Side-chain replacements in a minibinder against a fibroblast growth factor

Target, a fibroblast growth factor from Percomorphaceae (possibly a single domain): FFAAENHRRGLYVEMHLDGRVTGSDAQSPYSVLQIKSVKPGHVVIKGQTSSMFLCMDDSGNLRGQTIYDEADCSFRELLLADGYTRFLNSQHGVPLSLASRNSPDRHSVPFTRFLPLR

Starting binder, 92 residues: SSDEPAKEILRVEYEGREIVIYELPDRGDGKRFRMIYRPDDDDEPYAGNAVDLPEEKAEKILKELEGLSDEEKFKKLKEVFKKELKEEEENQ

Computed backbone of the complex, before any changes:
């Protein structure tokens, strides 16, 4: 499973078959994501069963897509001392973020800390 | 603060693949070391890409790498990763 955290709470990150990305308080098959290397120092985040890539455009909109887009779907990992990870876009360094509009808590601070769970 | 980076101890690149070892601070269970294996996209994946080592095991492995080439370090670390991943699966 794949969780996002903003120093106050965590949400499971869901990547739905239609490409929607949402945050949920409950685990689901859509929240089973894996981190894989695409080249040294760069990773993708993929749905375990769908093989879709978790991608973020220049406006911060998240989507799942079946086609790999190096500009939007490649990240550098930054492991933090408490075991959480930030993912920085490989080309411009903007942090991967689950924004408030992607979660049931519309007024919360964006979620920029991630934890891959088994 | 809470967003401090983990301390990178070792990074070995060989043939486009990476193995990185980080030190994680003691959170009540002792200091831990995280070994992360990053295969290239075309490699068949292992069941996981990270294993945690207790301090004693990590220190022993790091000492065994002294004087080795990057190729030798990578191959040795890859074998350690495979062994530890299998042990984690067996221990549930």
């Amino acid at each position: 499973f794949f969780a996002a955290e903003n120093h106050r709470r965590g949400l499971y990150v869901e990547m739905h078959l239609d490409g929607r990305v949402t945050g949920s308080d409950a685990q689901s098959p859509y929240s089973v994501l894996q981190i894989k290397s695409v080249k040294p120092g760069h990773v993708v985040i993929k749905g375990q069963t769908s093989s879709m890539f978790l991608c973020m455009d220049d406006s911060g909109n998240l989507r799942g897509q079946t086609i790999y887009d190096e500009a939007d779907c490649s990240f550098r990992e930054l492991l933090l001392a408490d075991g959480y990870t930030r993912f920085l876009n490989s080309q411009h360094g903007v942090p991967l973020s689950l924004a408030s509009r992607n979660s049931p808590d519309r007024h919360s601070v964006p979620f920029t800390r991630f934890l891959p769970l088994r | 603060s809470s967003d401090e980076p983990a301390k990178e101890i070792l990074r070995v690149e060989y043939e486009g693949r990476e193995i990185v070892i980080y030190e994680l601070p003691d959170r009540g269970d002792g200091k831990r070391f995280r070994m992360i294996y990053r295969p290239d996209d075309d490699d068949e994946p292992y069941a996981g890409n990270a294993v945690d080592l207790p301090e004693e095991k990590a220190e022993k492995i790091l000492k065994e790498l002294e004087g080795l080439s990057d190729e030798e370090k990578f191959k040795k670390l890859k074998e350690v990763f495979k062994k530890e991943l299998k042990e984690e699966e067996e221990n549930q």

The site included two stretches of the target, Ile35 to Val43 and Glu77 to Ala81, together with Arg113. The binder met the first through its second and third strands and a loop, and the second largely through its N-terminal loop. All structures were computed, and every effect on binding was a judgment drawn from a predicted interface, not a measurement. Each candidate carried one replacement in the binder and was compared with the working design, the best obtained up to that point.

Candidate 1. Ala6Leu enlarged an N-terminal loop residue that lay against target Leu79 and shared a backbone hydrogen bond with it. If this replacement was made, the binder was predicted to bind far worse. No reliable pose emerged, leaving it unclear whether the larger side chain crowded the contact or unsettled the loop.

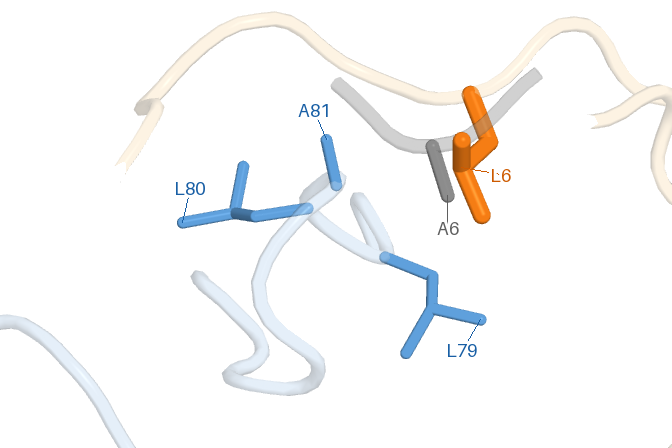
Ala6Leu beside target Leu79, Leu80 and Ala81, with the old side chain gray, the new one orange and target residues blue. Each close-up shows one of several predicted models, with close polar atoms joined by dashes; the text follows the consensus of the predictions, so the two can differ.

Candidate 2. Ala50Thr altered a fourth-strand residue with no consistent target contact. The variant was predicted to bind about as strongly and was not retained. Threonine only grazed target Arg118, probably too little to matter.

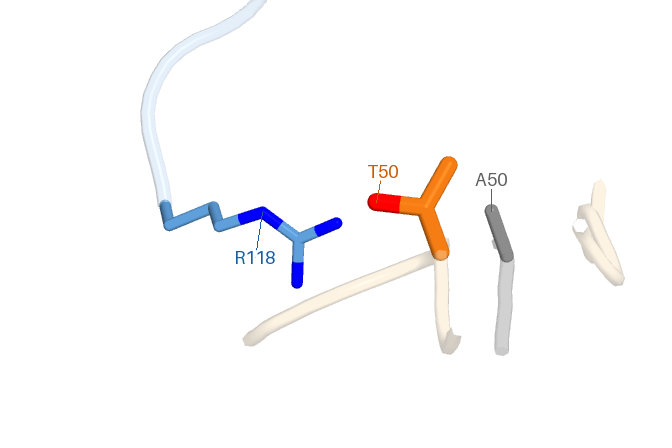
Ala50Thr near target Arg118.

Candidate 3. Arg34Ser shortened a third-strand residue in slight contact with target Leu79 and Gly83. Under this replacement, computed affinity moved sharply downward, and the binder could not be placed with confidence. Arginine's reach and hydrogen-bond donors may have mattered more than its light contacts suggested.

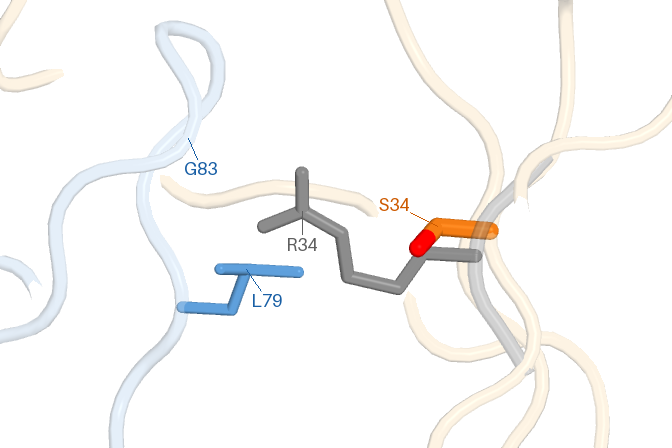
Arg34Ser near target Leu79 and Gly83.

Candidate 4. Pro5Asp replaced an N-terminal loop proline that rested on target Leu78. With aspartate in place, the binder was expected to bind far worse. The model gave no dependable arrangement. Plausibly, a charge suited this nonpolar contact poorly, and losing the ring loosened the loop.

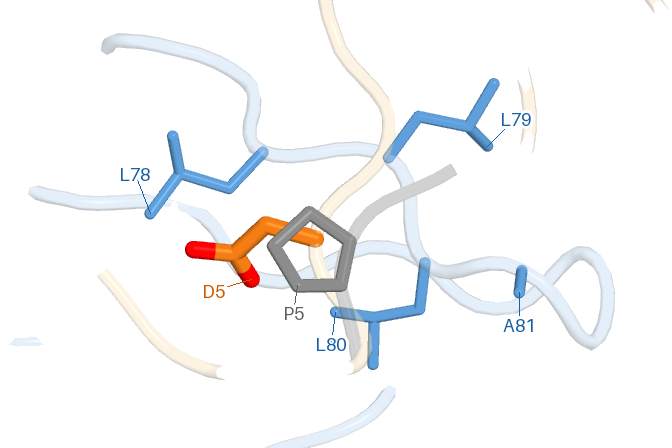
Pro5Asp beside target Leu78 to Ala81.

Candidate 5. Tyr22Phe removed the hydroxyl from a second-strand residue lying against target Leu79. With this change, the modelled grip on the target weakened. Phenylalanine still met Leu79, so the contacts did not explain the decline. The hydroxyl may have had a role within the binder.

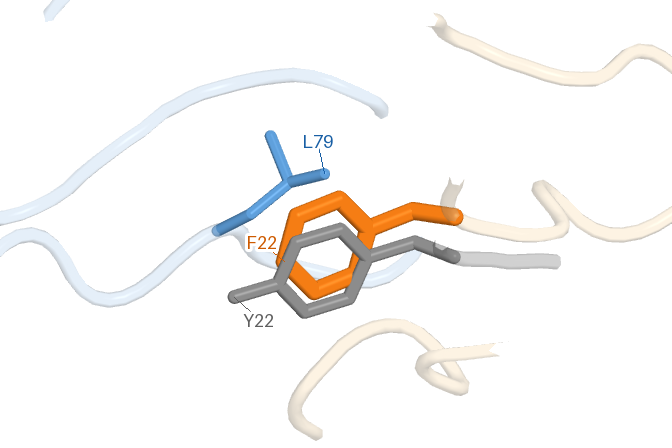
Tyr22Phe beside target Leu79.

Candidate 6. Leu24Val shortened a loop residue that brushed target Leu79, Leu80 and Ala81. The replacement greatly reduced predicted affinity, and the docking became uncertain. Leucine's length and shape may have supported the binder's surface opposite this nonpolar stretch.

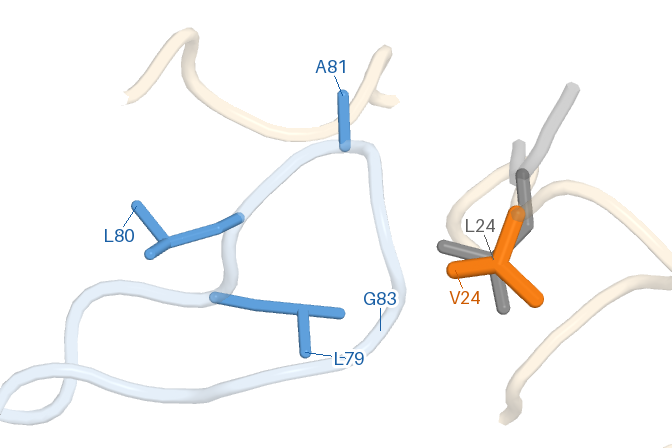
Leu24Val near target Leu79, Leu80, Ala81 and Gly83.

Candidate 7. Gly16Leu added a side chain at a loop position without steady target contact. If leucine was introduced, binding was predicted to be worse. It reached target Ser37 and Val38 only lightly, perhaps too little to offset the loss of glycine's backbone freedom.

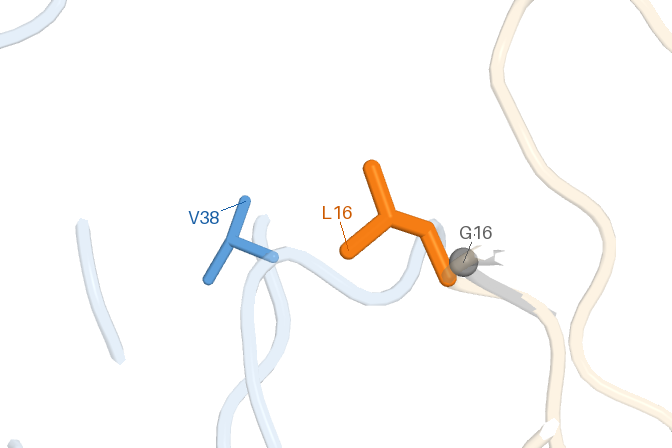
Gly16Leu near target Val38, with the earlier binder superimposed on the new pose.

Candidate 8. Arg38Gln neutralized a third-strand residue that lay against target Ile35 and Val43 and formed a salt bridge with target Glu77. The variant was expected to bind less strongly. Glutamine made only marginal contact with target Ser37 and Glu77, the pose shifted, and binder Asp3 came to rest on target Leu80. Arginine had probably served twice, its long stem covering nonpolar residues and its tip pairing with the acid.

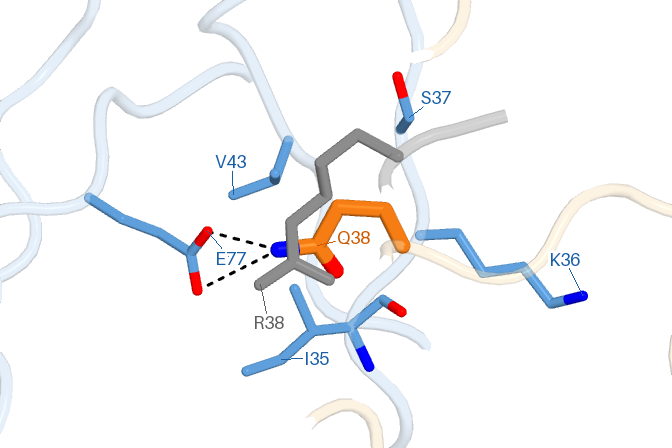
Arg38Gln among target Ile35, Lys36, Ser37, Val43 and Glu77.

Candidate 9. Glu89Leu replaced an acidic residue in the second helix that made no persistent target contact. Under this replacement, predicted affinity moved upward, and the candidate became the working design. Leucine just reached target Arg118, a contact too faint to account for the gain alone. Its tendency to favor helices may have helped order the binder's highly charged C-terminus.

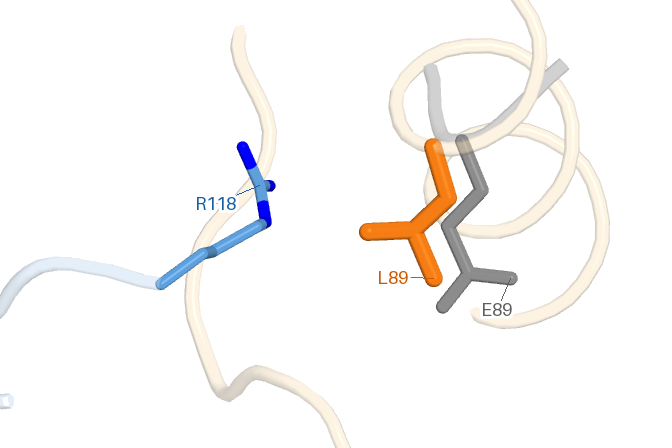
Glu89Leu near target Arg118, with the earlier binder superimposed on the new pose.

Candidate 10. Ala6Leu was tested again, now alongside Leu89, with alanine still resting on target Leu79 and bonded to its backbone. With leucine in place, the binder was expected to bind far worse. As before, no trustworthy pose was available to show why.

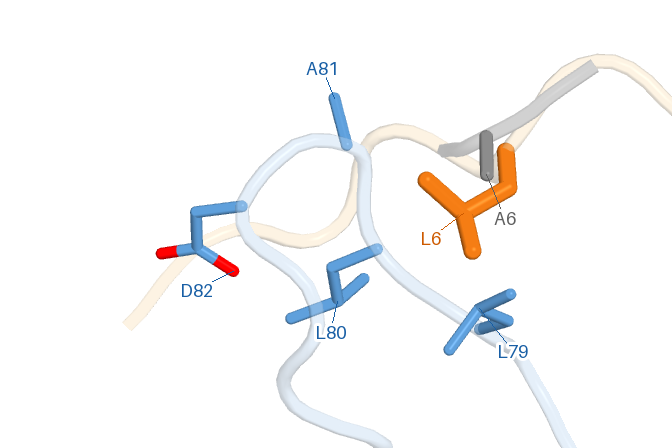
Ala6Leu near target Leu79 to Asp82, with the variant superimposed on the earlier design's pose.

Candidate 11. Asp41Tyr changed a loop residue that, in the working design, shared a backbone hydrogen bond with target Ser37, formed a salt bridge with target Lys46 and lay against target Phe53. With tyrosine, the computed grip was far weaker. The ring met target Val38, Val44 and Phe53, but both polar links disappeared. Binder Gly16 also lost a hydrogen bond to target Ser37, binder Arg38 left target Val43, and binder Pro45 left target Gln48. The bulky ring probably displaced the loop.

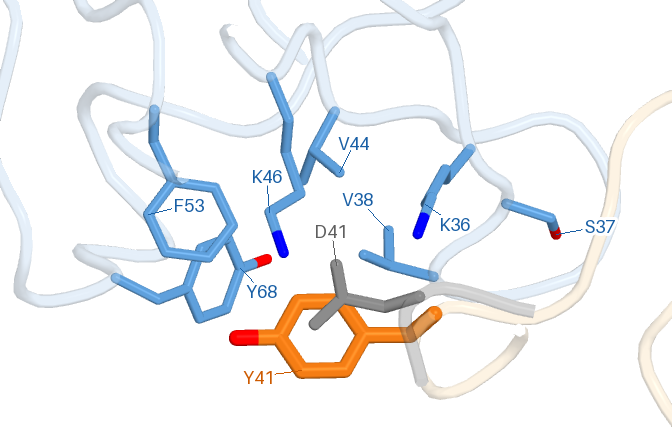
Asp41Tyr among target Ser37, Val38, Val44, Lys46, Phe53 and their neighbors.

Candidate 12. Asp41Val put a small branched side chain in place of the same aspartate, which engaged target Ser37, Lys46 and Phe53. The replacement enhanced predicted affinity and joined Leu89 in the working design. Valine kept the backbone bond to Ser37 and settled against target Val44 and Phe53. The salt bridge was therefore dispensable, and this patch seemed to prefer a nonpolar group compact enough to leave the backbone in place.

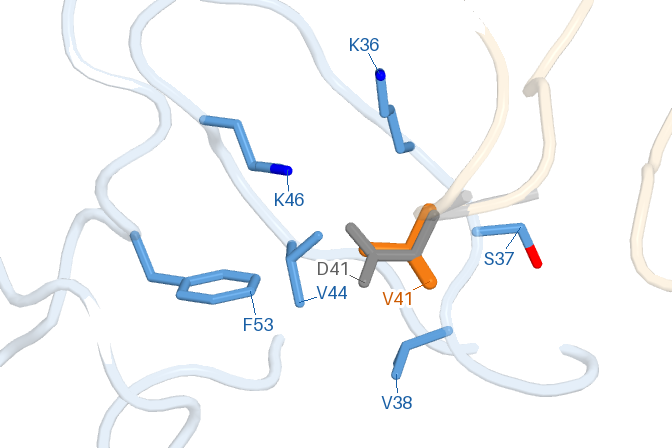
Asp41Val among target Lys36, Ser37, Val38, Val44, Lys46 and Phe53.

Candidate 13. Ala6Leu was examined with both Val41 and Leu89 present, the alanine retaining its backbone bond and nonpolar contact with target Leu79. If the replacement was made here, the binder was predicted to bind equally well, and alanine was kept. Leucine preserved the bond and spread across target Leu79, Leu80 and Ala81. Binder Ser2 gained a backbone bond with target Asp82, and binder Ile36 reached target Leu79. Leucine could thus fit, perhaps because Val41 anchored the complex more firmly, but the added contacts brought no advantage.

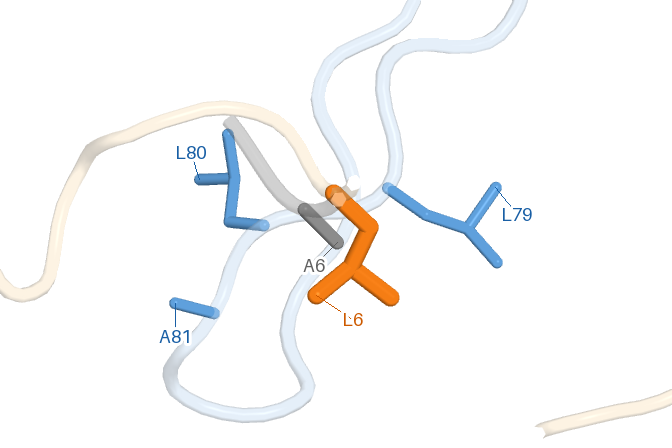
Ala6Leu beside target Leu79, Leu80 and Ala81.

Candidate 14. Ala6Asp introduced a charge at the same position, where alanine lay against target Leu79 and bonded to its backbone. The variant was predicted to bind far less strongly, and its placement was unresolved. Since this working design had tolerated leucine, the likely difficulty was a carboxylate against a nonpolar surface, rather than size.

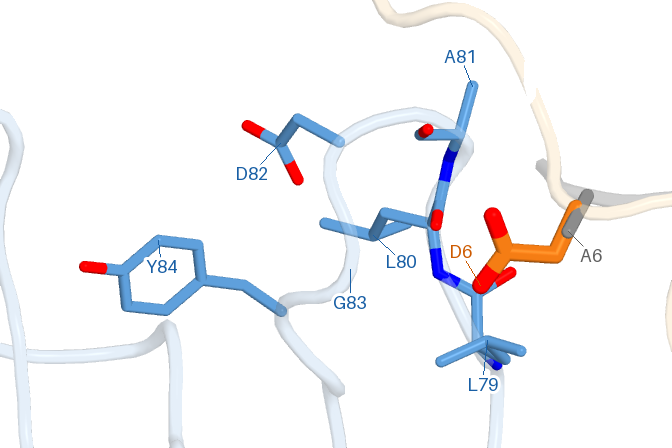
Ala6Asp near target Leu79 to Tyr84, with the variant superimposed on the earlier design's pose.

Candidate 15. Leu24Glu placed an acid at the loop position that skimmed target Leu79, Leu80 and Ala81. Under this replacement, modelled affinity fell steeply. Glutamate kept only a faint contact with Ala81. Binder Ser2, Ala6 and Ile36 gained contacts, while binder Glu13 left target Pro40 and binder Glu18 lost its bond to target Gly41. Together with the valine result, this suggested that position 24 needed both leucine's reach and its nonpolar character.

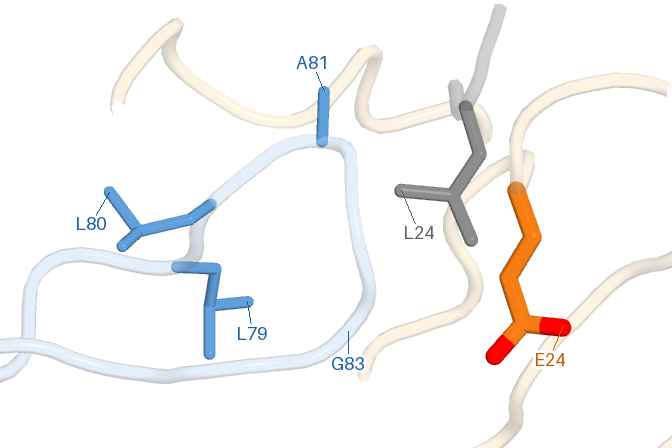
Leu24Glu near target Leu79, Leu80, Ala81 and Gly83.

Candidate 16. Pro45Leu replaced a loop proline that rested on target Gln34. With leucine in place, the binder was expected to bind far worse. The new residue made no lasting target contact. Proline's rigidity had plausibly held this loop in a shape that fitted the target.

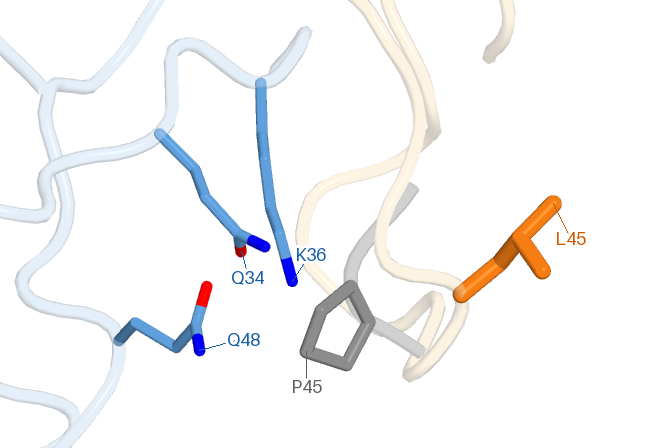
Pro45Leu near target Gln34, Lys36 and Gln48.

Candidate 17. Arg11Phe changed a first-strand residue that only grazed target Gly41. With phenylalanine, the predicted grip was much poorer. The ring found no stable target partner. Binder Ser2 gained a hydrogen bond to target Arg113, but binder Glu13 left target Pro40 and binder Val41 left target Val44. The effect was probably indirect, through a change in how the sheet sat on the target.

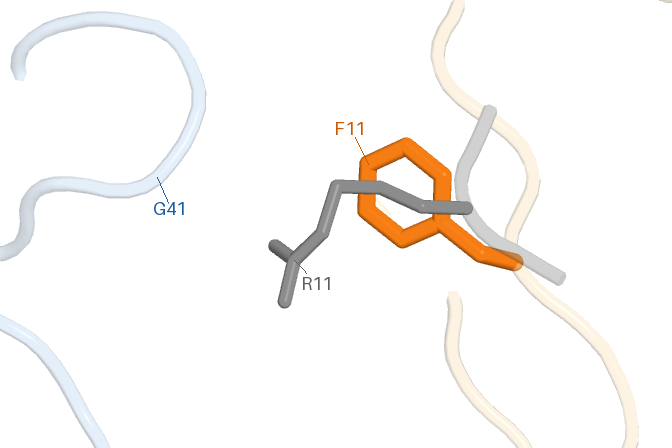
Arg11Phe near target Gly41.

Candidate 18. Glu18Ile replaced a second-strand residue that lay against target Pro40 and hydrogen-bonded to the backbone of target Gly41. The replacement enhanced computed affinity and was carried forward. Isoleucine gave up both contacts and only brushed target Ser37. Elsewhere, binder Glu4 and Ala6 gained contacts with target Ala81 and Leu80, respectively, and binder Pro25 moved from target Ala81 to Asp82. Binder Pro5 and Glu13 lost their contacts with target Leu78 and Pro40. This exchange did not clearly explain the gain, although isoleucine's preference for strands may have steadied the sheet.

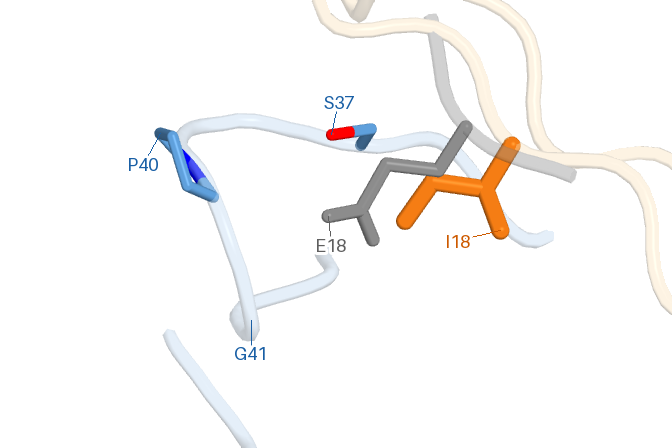
Glu18Ile near target Ser37, Pro40 and Gly41.

The best design combined Glu18Ile, Asp41Val and Glu89Leu. It had a confidently modelled interface and was predicted to bind far better than the starting binder.

Final binder: SSDEPAKEILRVEYEGRIIVIYELPDRGDGKRFRMIYRPDVDDEPYAGNAVDLPEEKAEKILKELEGLSDEEKFKKLKEVFKKELKEELENQ

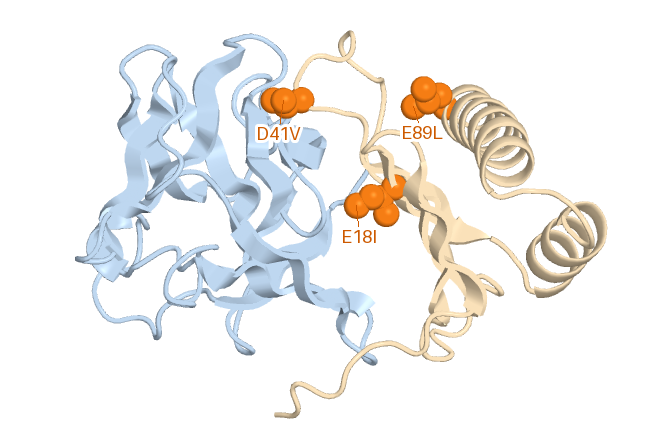
The final complex, with the target pale blue, the binder pale orange and side chains differing from the start shown as orange spheres.

For this target, the predictions favored backbone hydrogen bonds flanked by well-fitted nonpolar side chains in two regions. At target Leu79 to Ala81, binder Glu4 and Ala6 supplied the backbone pairing, while binder Tyr22 and Ile36 covered Leu79. Position 6 was safest as alanine, with leucine tolerated only after Asp41Val. Pro5, Tyr22 and Leu24 were best left intact, as was Arg34, which in the final model bonded to the backbone of target Gly83.

Around target Ser37, the predictions favored a compact nonpolar residue at binder position 41, bonded to that serine through the backbone and resting on target Val38, Val44 and Phe53. They also favored arginine at binder position 38, spanning target Ile35 and Glu77, with glycine at 16, proline at 45 and arginine at 11. At the margins, isoleucine at 18 and leucine at 89, the latter finally lying against target Arg118, were preferred to glutamate. The models disfavored acids at binder positions 5, 6 and 24, aromatic rings at 11 and 41, and shortening of Arg34 or Arg38. Additional contacts alone did not signal better predicted binding, and several lightly contacting residues were costly to replace.